# Nanobody design against the Acinetobacter antitoxin Xre-like helix-turn-helix domain-containing protein

Target sequence: MRKTLEKIAKQKKVLAKSVLSAAKQLGLTQDQLAIVLNLDSVETLNSLELDPDSSQGELAIILIRIAISLDALTGGEAKWMQHFMNVTQ

Starting nanobody, numbered sequentially along the chain: QLQLQESGPGLVKPSETLSLTCTVSGGDVDNFLDYLSWIRQPPGKGLEWIGHISITGSTKYNPSLKNRVTISVDTSKNQFSLKLSSVTAADTAVYYCARDSRLKPGIDSRGQGTLVTVSS

Predicted starting complex, target first:
């Protein structure tokens, strides 16, 4: 039980970091990303854990899927994607 | 590779609760990017999504069934379950458990299915 909770907490942090990287790679400003994720302020992006089952988390996963798909069309070498897949898969 | 196996009674009486367990092997059920799902296929009909649960316990159910469906997960046993209450003959179907990836749509793991018949 504790091991599962620690894994979930790490994954929520990785989700938050990964969506920031995806947004940057897609050319979104932090203000635009906050709007896309329906967040109250830009500052919440820098320290967030994102719950994957929240509306913000669901939108973040979609954004990450888009970024991964576009990166594959252009060569597919981003390190944040490899880390995201390693931690979440 | 991930394998899923349904288990439970194949015969359920009308008005009772259908109860099935899905046992997962070759991987864990503790990935937050996965939905653990139940699907059914009534005889001669298409697949019907029943609902899913995430590792954090969040559930979503088919609106036509949501008053009767409970899905739960037990990570210590690597299992998740379905309870469907107040069954009728319309609930006779092959029931499948599945793991849906939130990241890679169209890449699913699904069990072989188990026939549950609702009959007196």
């Amino acid at each position: 039980m504790r091991k599962t909770l620690e894994k979930i907490a790490k994954q929520k942090k990785v989700l938050a970091k990964s969506v920031l990287s995806a947004a940057k790679q897609l050319g979104l400003t932090q203000d635009q990303l906050a709007i896309v994720l329906n967040l109250d302020s830009v500052e919440t992006l820098n320290s967030l854990e994102l719950d994957p089952d929240s509306s913000q988390g669901e939108l973040a996963i979609i954004l990450i899927r888009i970024a991964i798909s576009l990166d594959a069309l252009t060569g597919g070498e981003a390190k944040w994607m490899q880390h995201f897949m390693n931690v979440t898969q | 590779q991930l394998q899923l196996q349904e288990s439970g009674p194949g015969l359920v009486k009308p008005s009772e609760t259908l109860s099935l367990t899905c046992t997962v092997s070759g991987g864990d059920v503790d990935n937050f990017l996965d939905y653990l799902s139940w699907i059914r296929q009534p005889p001669g009909k298409g697949l019907e999504w029943i609902g899913h649960i995430s590792i954090t316990g969040s559930t979503k159910y088919n609106p036509s069934l949501k008053n009767r469906v409970t899905i739960s997960v037990d990570t210590s046993k690597n299992q998740f379950s379905l309870k469907l209450s107040s069954v009728t003959a319309a609930d006779t179907a092959v029931y499948y458990c599945a793991r849906d990836s939130r990241l890679k749509p169209g890449i699913d793991s699904r069990g072989q299915g188990t026939l549950v018949t609702v009959s007196s």

All structures and binding outcomes here were computed predictions, not laboratory measurements.

## Trial 1: Ile55→Tyr

The first substitution replaced Ile55 in CDR2, whose contacts were unknown because the starting binder could not be placed reliably on the target. There was reason to expect that Ile55→Tyr made binding stronger, and the variant became the running best. Tyr55 lay against target Ile8, Gln11, Pro52 and Asp53, suggesting that its broad ring anchored the binder between a helix and a loop.

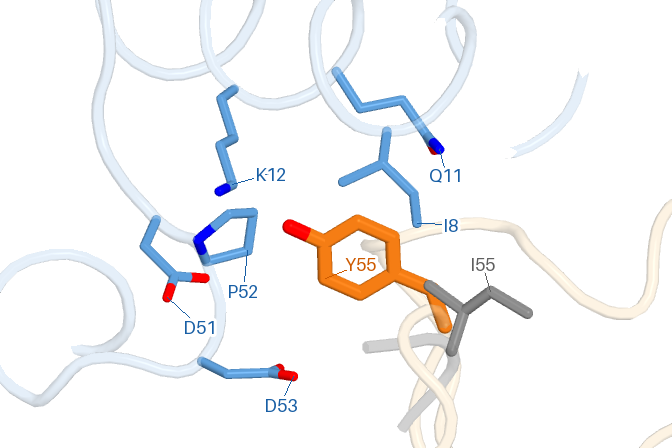
Ile55→Tyr, with the old side chain gray, the new one orange, and target residues including Ile8, Gln11, Pro52 and Asp53 blue. These views use one predicted model apiece and draw its polar contacts as dashes; the text counts only contacts that most of the models share.

## Trial 2: Phe32→Leu/Leu103→Ile/Lys104→Leu/Pro105→Gly

In CDR1, Phe32 touched target Gln11, Val14, Leu15, Pro52 and Thr88. In CDR3, Leu103 met target Arg65, Ile68 and Phe84, Pro105 also met Arg65, and Lys104 had no consistent partner. With these substitutions applied, predicted binding was greatly reduced, and they were dropped. No reliable pose remained. A smaller anchor at 32 or a loop loosened by glycine might have been responsible.

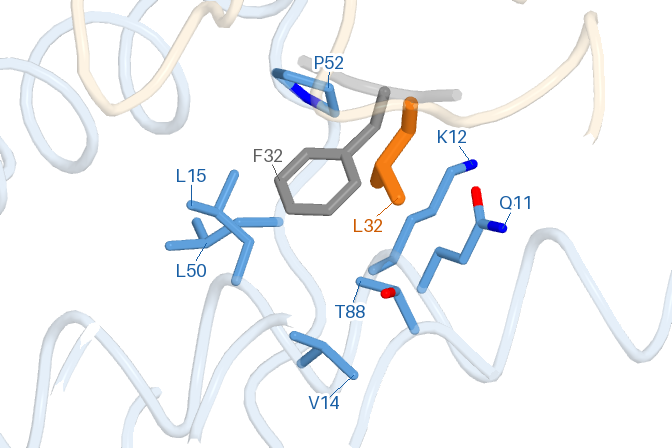
Phe32→Leu beside target Gln11, Val14, Leu15, Pro52 and Thr88.

## Trial 3: Asn31→His/Tyr35→Phe/Arg102→Tyr/Pro105→Asn

Binder Arg102 formed a salt bridge with target Asp53, hydrogen-bonded to the Pro52 backbone and touched Ile61. Asn31 bonded to the backbone of target Thr88, Tyr35 grazed target Glu58, and Pro105 met target Arg65. The set seemed to hurt modelled binding badly and was discarded. The binder lost its defined placement, possibly because tyrosine could not replace the arginine's charge.

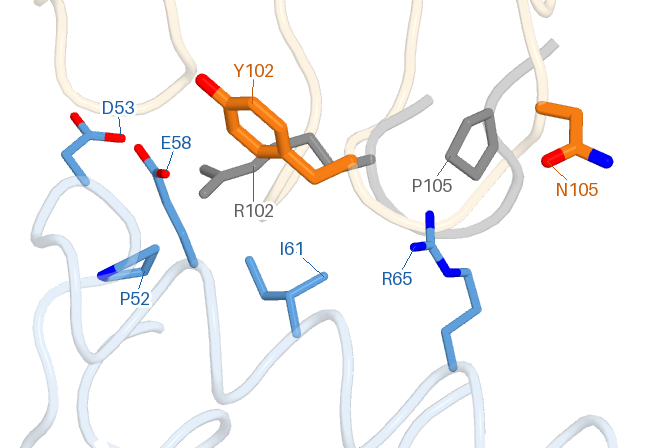
Arg102→Tyr/Pro105→Asn laid onto the earlier pose, near target Pro52, Asp53, Ile61 and Arg65.

## Trial 4: Phe32→Gln/Ser54→His/Arg102→Lys/Leu103→Trp

Binder Ser54 and Arg102 both held target Asp53, while Phe32 and Leu103 covered the target patches around Leu15 and Phe84, respectively. The variant was predicted to bind far less strongly than the running best, which stood. Its contacts could not be assigned. Lysine preserved the charge at 102, but that was insufficient alongside a polar residue at 32 and added bulk at 54 and 103.

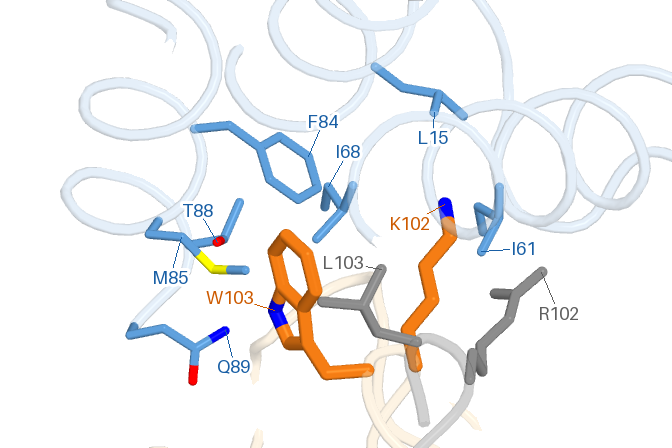
Arg102→Lys/Leu103→Trp overlaid on the earlier pose, with target Ile61, Ile68, Phe84 and Met85.

## Trial 5: Asp28→Tyr/Phe32→Arg/Tyr55→Phe/Arg102→Gln

Binder Asp28 paired with target Lys7, and the other replaced residues all converged on target Pro52. Introducing these substitutions sharply lowered computed affinity, and none was kept. No dependable complex emerged. Removing salt-bridging groups and putting a charge on a largely nonpolar patch were both plausible causes.

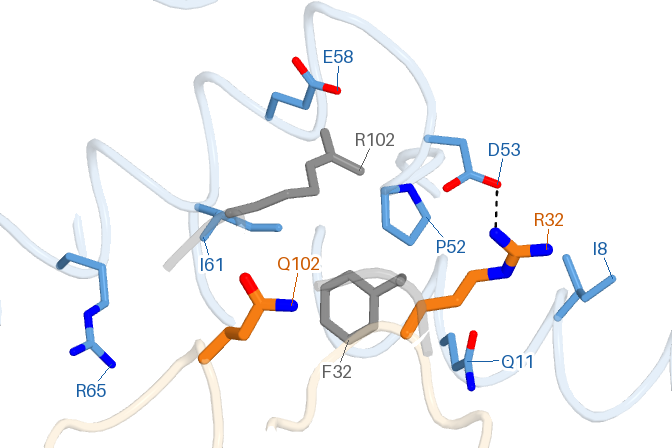
Phe32→Arg/Arg102→Gln with target Ile8, Gln11, Pro52, Asp53 and Ile61.

## Trial 6: Ser58→Lys/Leu103→Ile

Ser58 in CDR2 only brushed target Asp53, while Leu103 rested on target Arg65, Ile68 and Phe84. The pair was expected to strengthen binding and joined Tyr55 in the running best.

Lys58 hydrogen-bonded to the backbone of target Asp53, and Ile103 settled against target Ile61, Ile64, Phe84 and Met85. Binder Tyr55 gained a hydrogen bond to target Asp51, although Asp28 and Asp30 lost their salt bridges to target Lys7. Lysine's reach, isoleucine's fit to the hydrophobic patch, or both could have helped.

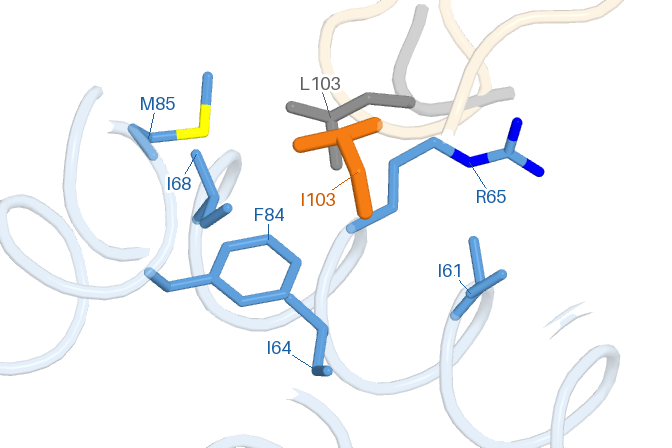
Leu103→Ile among target Ile61, Ile64, Arg65, Ile68, Phe84 and Met85.

## Trial 7: Asp34→Tyr/Thr56→Ser/Asp100→Glu/Pro105→Gln

Binder Asp34 skimmed target Gln89, Thr56 hydrogen-bonded to target Asp53, Pro105 leaned on target Arg65, and Asp100 had no lasting contact. With the set applied, modelled binding was enhanced, and all four were carried forward.

Gln105 added a hydrogen bond to target Arg65, a possible source of the gain, as was the return of the salt bridges to target Lys7. Ser56 preserved the hydroxyl's bond, Tyr34 grazed target Thr88, and Glu100 remained unengaged.

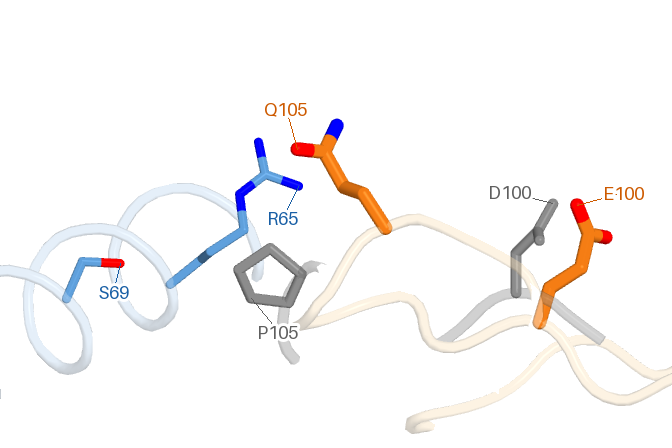
Pro105→Gln/Asp100→Glu with target Arg65 and Ser69.

## Trial 8: Leu33→Asn/Ser54→Tyr/Tyr55→Ile/Lys58→Asn

Binder Leu33 touched target Phe84, Met85 and Val87, while Ser54, Tyr55 and Lys58 hydrogen-bonded to the target's Asp51–Asp53 loop. These substitutions appeared to damage predicted binding severely and were rejected. No convincing pose survived, probably because the set dismantled much of CDR2's grip while making a hydrophobic contact polar.

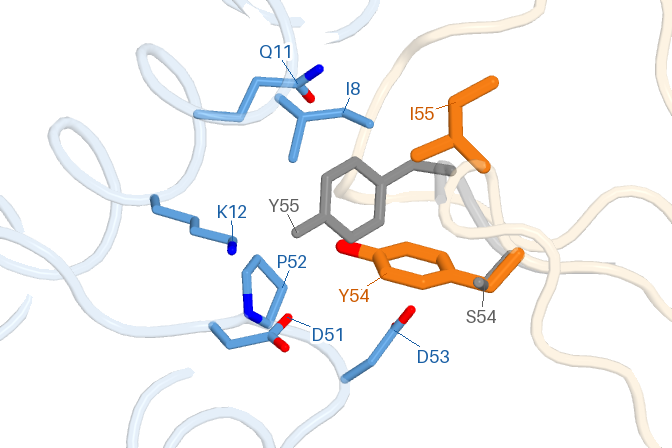
Tyr55→Ile/Ser54→Tyr superimposed on the earlier pose, beside target Ile8, Asp51, Pro52 and Asp53.

## Trial 9: Asp28→Ala/Phe32→His/Leu33→Val

Binder Asp28 paired with target Lys7, while Phe32 and Leu33 together covered a target surface including Leu15, Phe84, Met85 and Val87. In the prediction, this variant bound far less strongly than the running best and was set aside. It could not be placed with confidence. Polar histidine and shorter valine may have covered that surface poorly, compounding the loss of aspartate's charge.

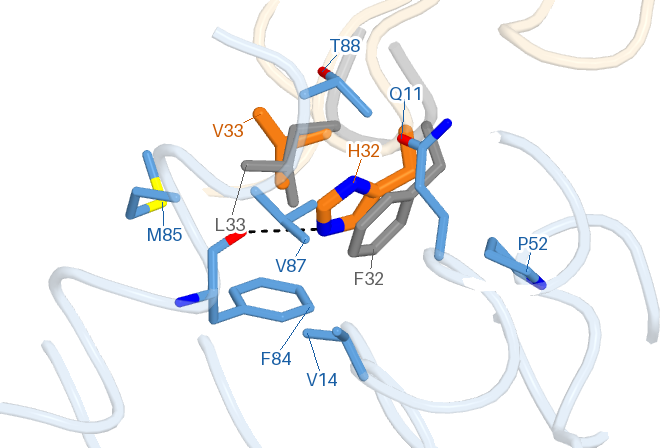
Phe32→His/Leu33→Val near target Val14, Pro52, Phe84, Met85 and Val87.

## Trial 10: Asp28→Ser/Asn31→Glu/Tyr55→Phe

Binder Asp28 engaged target Lys7, Asn31 touched target Thr88, and Tyr55 hydrogen-bonded to target Asp51. Introducing the substitutions greatly lowered predicted affinity, leaving the running best unchanged.

Glu31 formed a salt bridge with target Lys7, which Ser28 scarcely reached. Phe55 still met target Ile8, Pro52 and Asp53 but made no bond to Asp51. The missing hydroxyl was a reasonable suspect, though it was not tested alone, and binder Leu33 also lost contact with target Met85 and Val87.

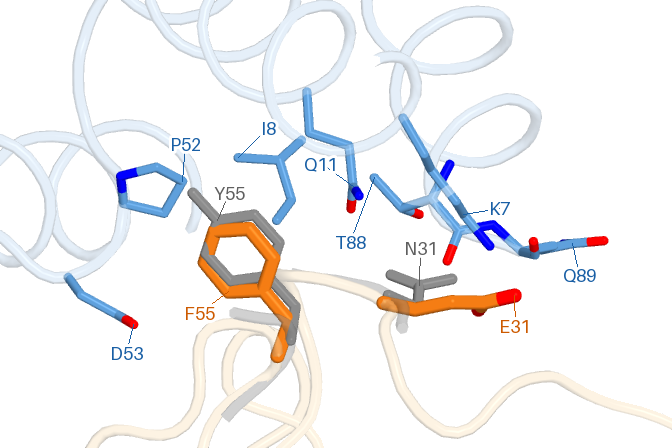
Tyr55→Phe/Asn31→Glu with target Lys7, Ile8, Pro52, Asp53 and Gln89.

## Trial 11: Tyr55→Glu

Binder Tyr55 lay across target Ile8, Gln11, Pro52 and Asp53 while bonding to Asp51. There was reason to expect much weaker binding from Tyr55→Glu, so tyrosine stayed. The variant had no trustworthy pose. Glutamate removed the ring and probably brought an unfavorable negative charge toward the target's aspartates.

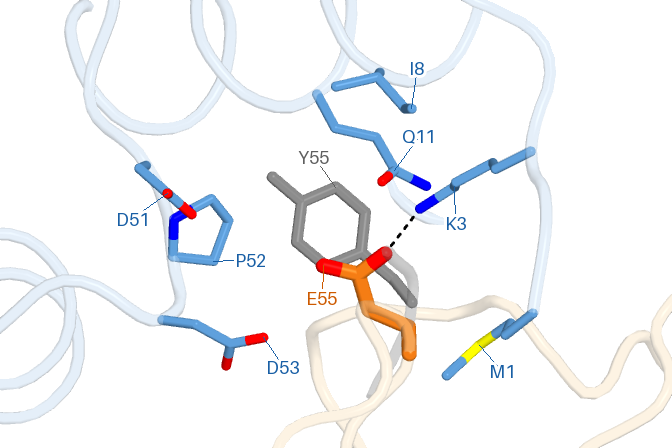
Tyr55→Glu with target Ile8, Gln11, Asp51, Pro52 and Asp53.

## Trial 12: Asp30→Ser/Asn31→Glu/Phe32→Ile

Binder Asp30 paired with target Lys7, Asn31 met target Thr88, and Phe32 touched target Gln11, Val14, Leu15, Pro52, Phe84 and Val87. The backbones at 30 and 32 also bonded to target Gln11. With these substitutions applied, computed binding improved, giving a new running best.

Glu31 took up a salt bridge to target Lys7, Ser30 made only glancing contact, and Ile32 sat against target Ile8, Gln11, Lys12 and Pro52. Binder Leu33 shifted toward target Pro52 and Ile61, so CDR1 as a whole may have fitted better. Glu31's presence here suggested that it had not been the main liability in trial 10.

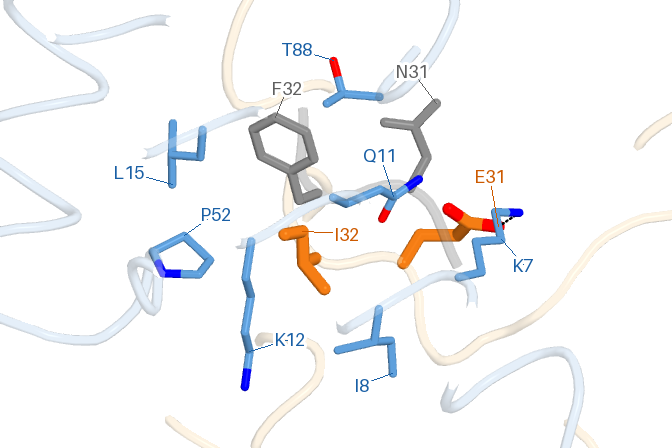
Phe32→Ile/Asn31→Glu beside target Lys7, Ile8, Gln11, Lys12 and Pro52.

## Trial 13: Glu31→Val/Tyr55→Trp/Ser56→Tyr

Binder Glu31 paired with target Lys7, Tyr55 now hydrogen-bonded to target Lys12 and Asp51, and Ser56 bonded to target Asp53. The combination seemed very harmful to modelled binding and was not adopted.

Val31 touched target Thr88 and Gln89, Trp55 retained only target Ile8, and Tyr56 still bonded to target Asp53. The lost salt bridge and a poor fit of the larger ring at 55 were likely contributors.

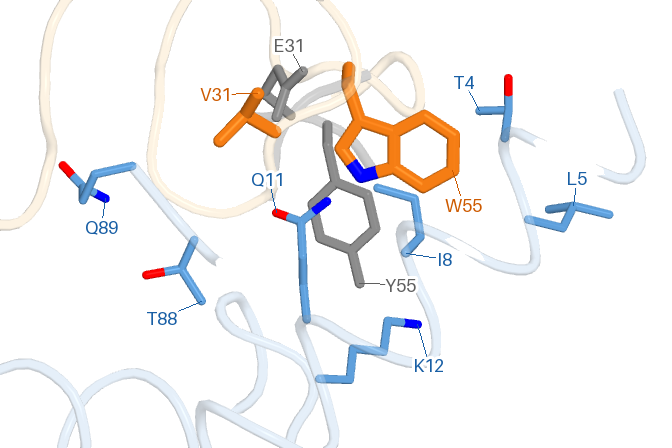
Tyr55→Trp/Glu31→Val with target Ile8, Lys12, Thr88 and Gln89.

## Trial 14: Ser30→Arg

Binder Ser30 lightly brushed target Thr4 and Ile8. The Ser30→Arg variant was predicted to bind about as strongly as the running best, and serine was retained. Arg30 rested on target Ile8 without forming a salt bridge, consistent with a tolerant position at the interface's edge.

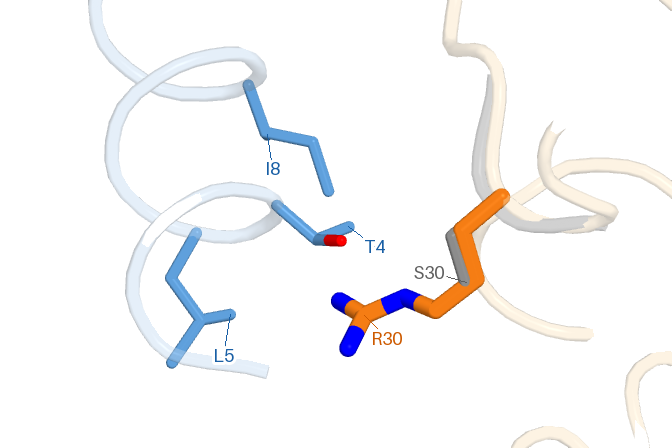
Ser30→Arg near target Thr4, Leu5 and Ile8.

## Trial 15: Arg102→Trp

Binder Arg102 lay against target Pro52, bonded to its backbone and formed a salt bridge with Asp53. Introducing Arg102→Trp lowered expected affinity steeply, so arginine remained. No credible pose was found. This lone substitution suggested that aromatic bulk could not replace arginine's charge and hydrogen bonding at the acidic loop.

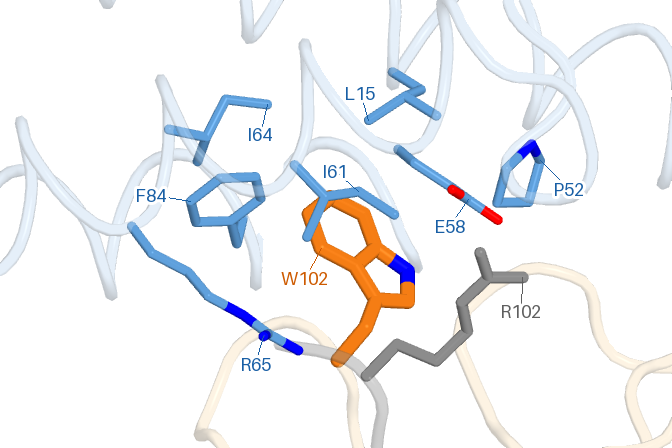
Arg102→Trp with target Pro52, Glu58, Ile61 and Phe84.

## Trial 16: Ile103→Tyr

Binder Ile103 by now touched target Phe84, Met85 and Gln89. With Ile103→Tyr applied, predicted binding was reduced, and isoleucine was kept. Tyr103 retained only target Phe84, while binder Tyr34 and Ser101 lost target Gln89, and Lys104 lost target Met85. The larger ring probably fitted poorly and displaced its neighbors.

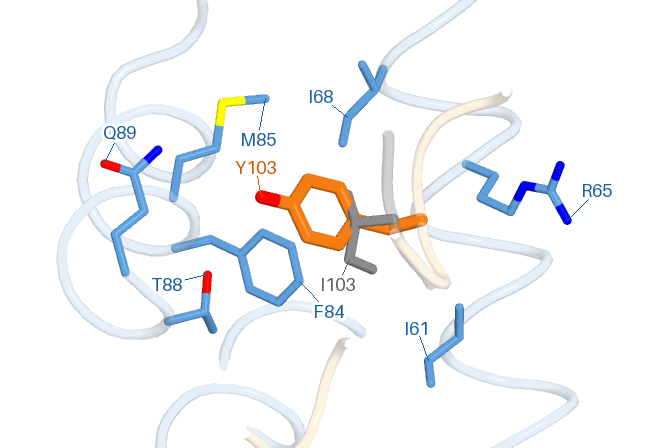
Ile103→Tyr among target Ile61, Phe84, Met85 and Gln89.

## The best design and what the target favored

The design from trial 12, which also carried the substitutions from trials 1, 6 and 7, was best overall. It had a confidently modelled interface and was predicted to bind far better than the start.

Its sequence: QLQLQESGPGLVKPSETLSLTCTVSGGDVSEILYYLSWIRQPPGKGLEWIGHISYSGKTKYNPSLKNRVTISVDTSKNQFSLKLSSVTAADTAVYYCARESRIKQGIDSRGQGTLVTVSS

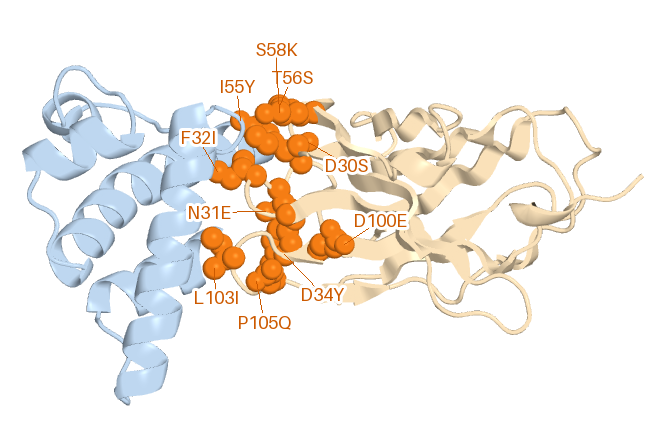
The whole final complex, with the target pale blue, the binder pale orange and side chains differing from the start as orange spheres.

The predictions favored a binder built around the target's Asp51–Pro52–Asp53 loop. Binder Tyr55 and Arg102 had the clearest support, each from single substitutions: the first offered a ring with a hydrogen-bonding hydroxyl, the second a positive charge and a bond to the target backbone. Small hydroxyl side chains at 54 and 56 completed that grip, along with Lys58, which also paired with target Glu58.

Around this core, the predictions favored aliphatic side chains: Ile32 against target Ile8 and Pro52, and Leu33 and Ile103 around target Phe84. Glu31 and Gln105 supplied polar partners for target Lys7 and Arg65, respectively. Most of these preferences rested on combined substitutions and were less certain. Binder position 30 accepted serine or arginine.

The predictions argued most directly against glutamate at 55, tryptophan at 102 and tyrosine at 103. More tentatively, they disfavored any replacement of Tyr55 or Arg102, bulky residues at 54, and polar side chains at 32 or 33.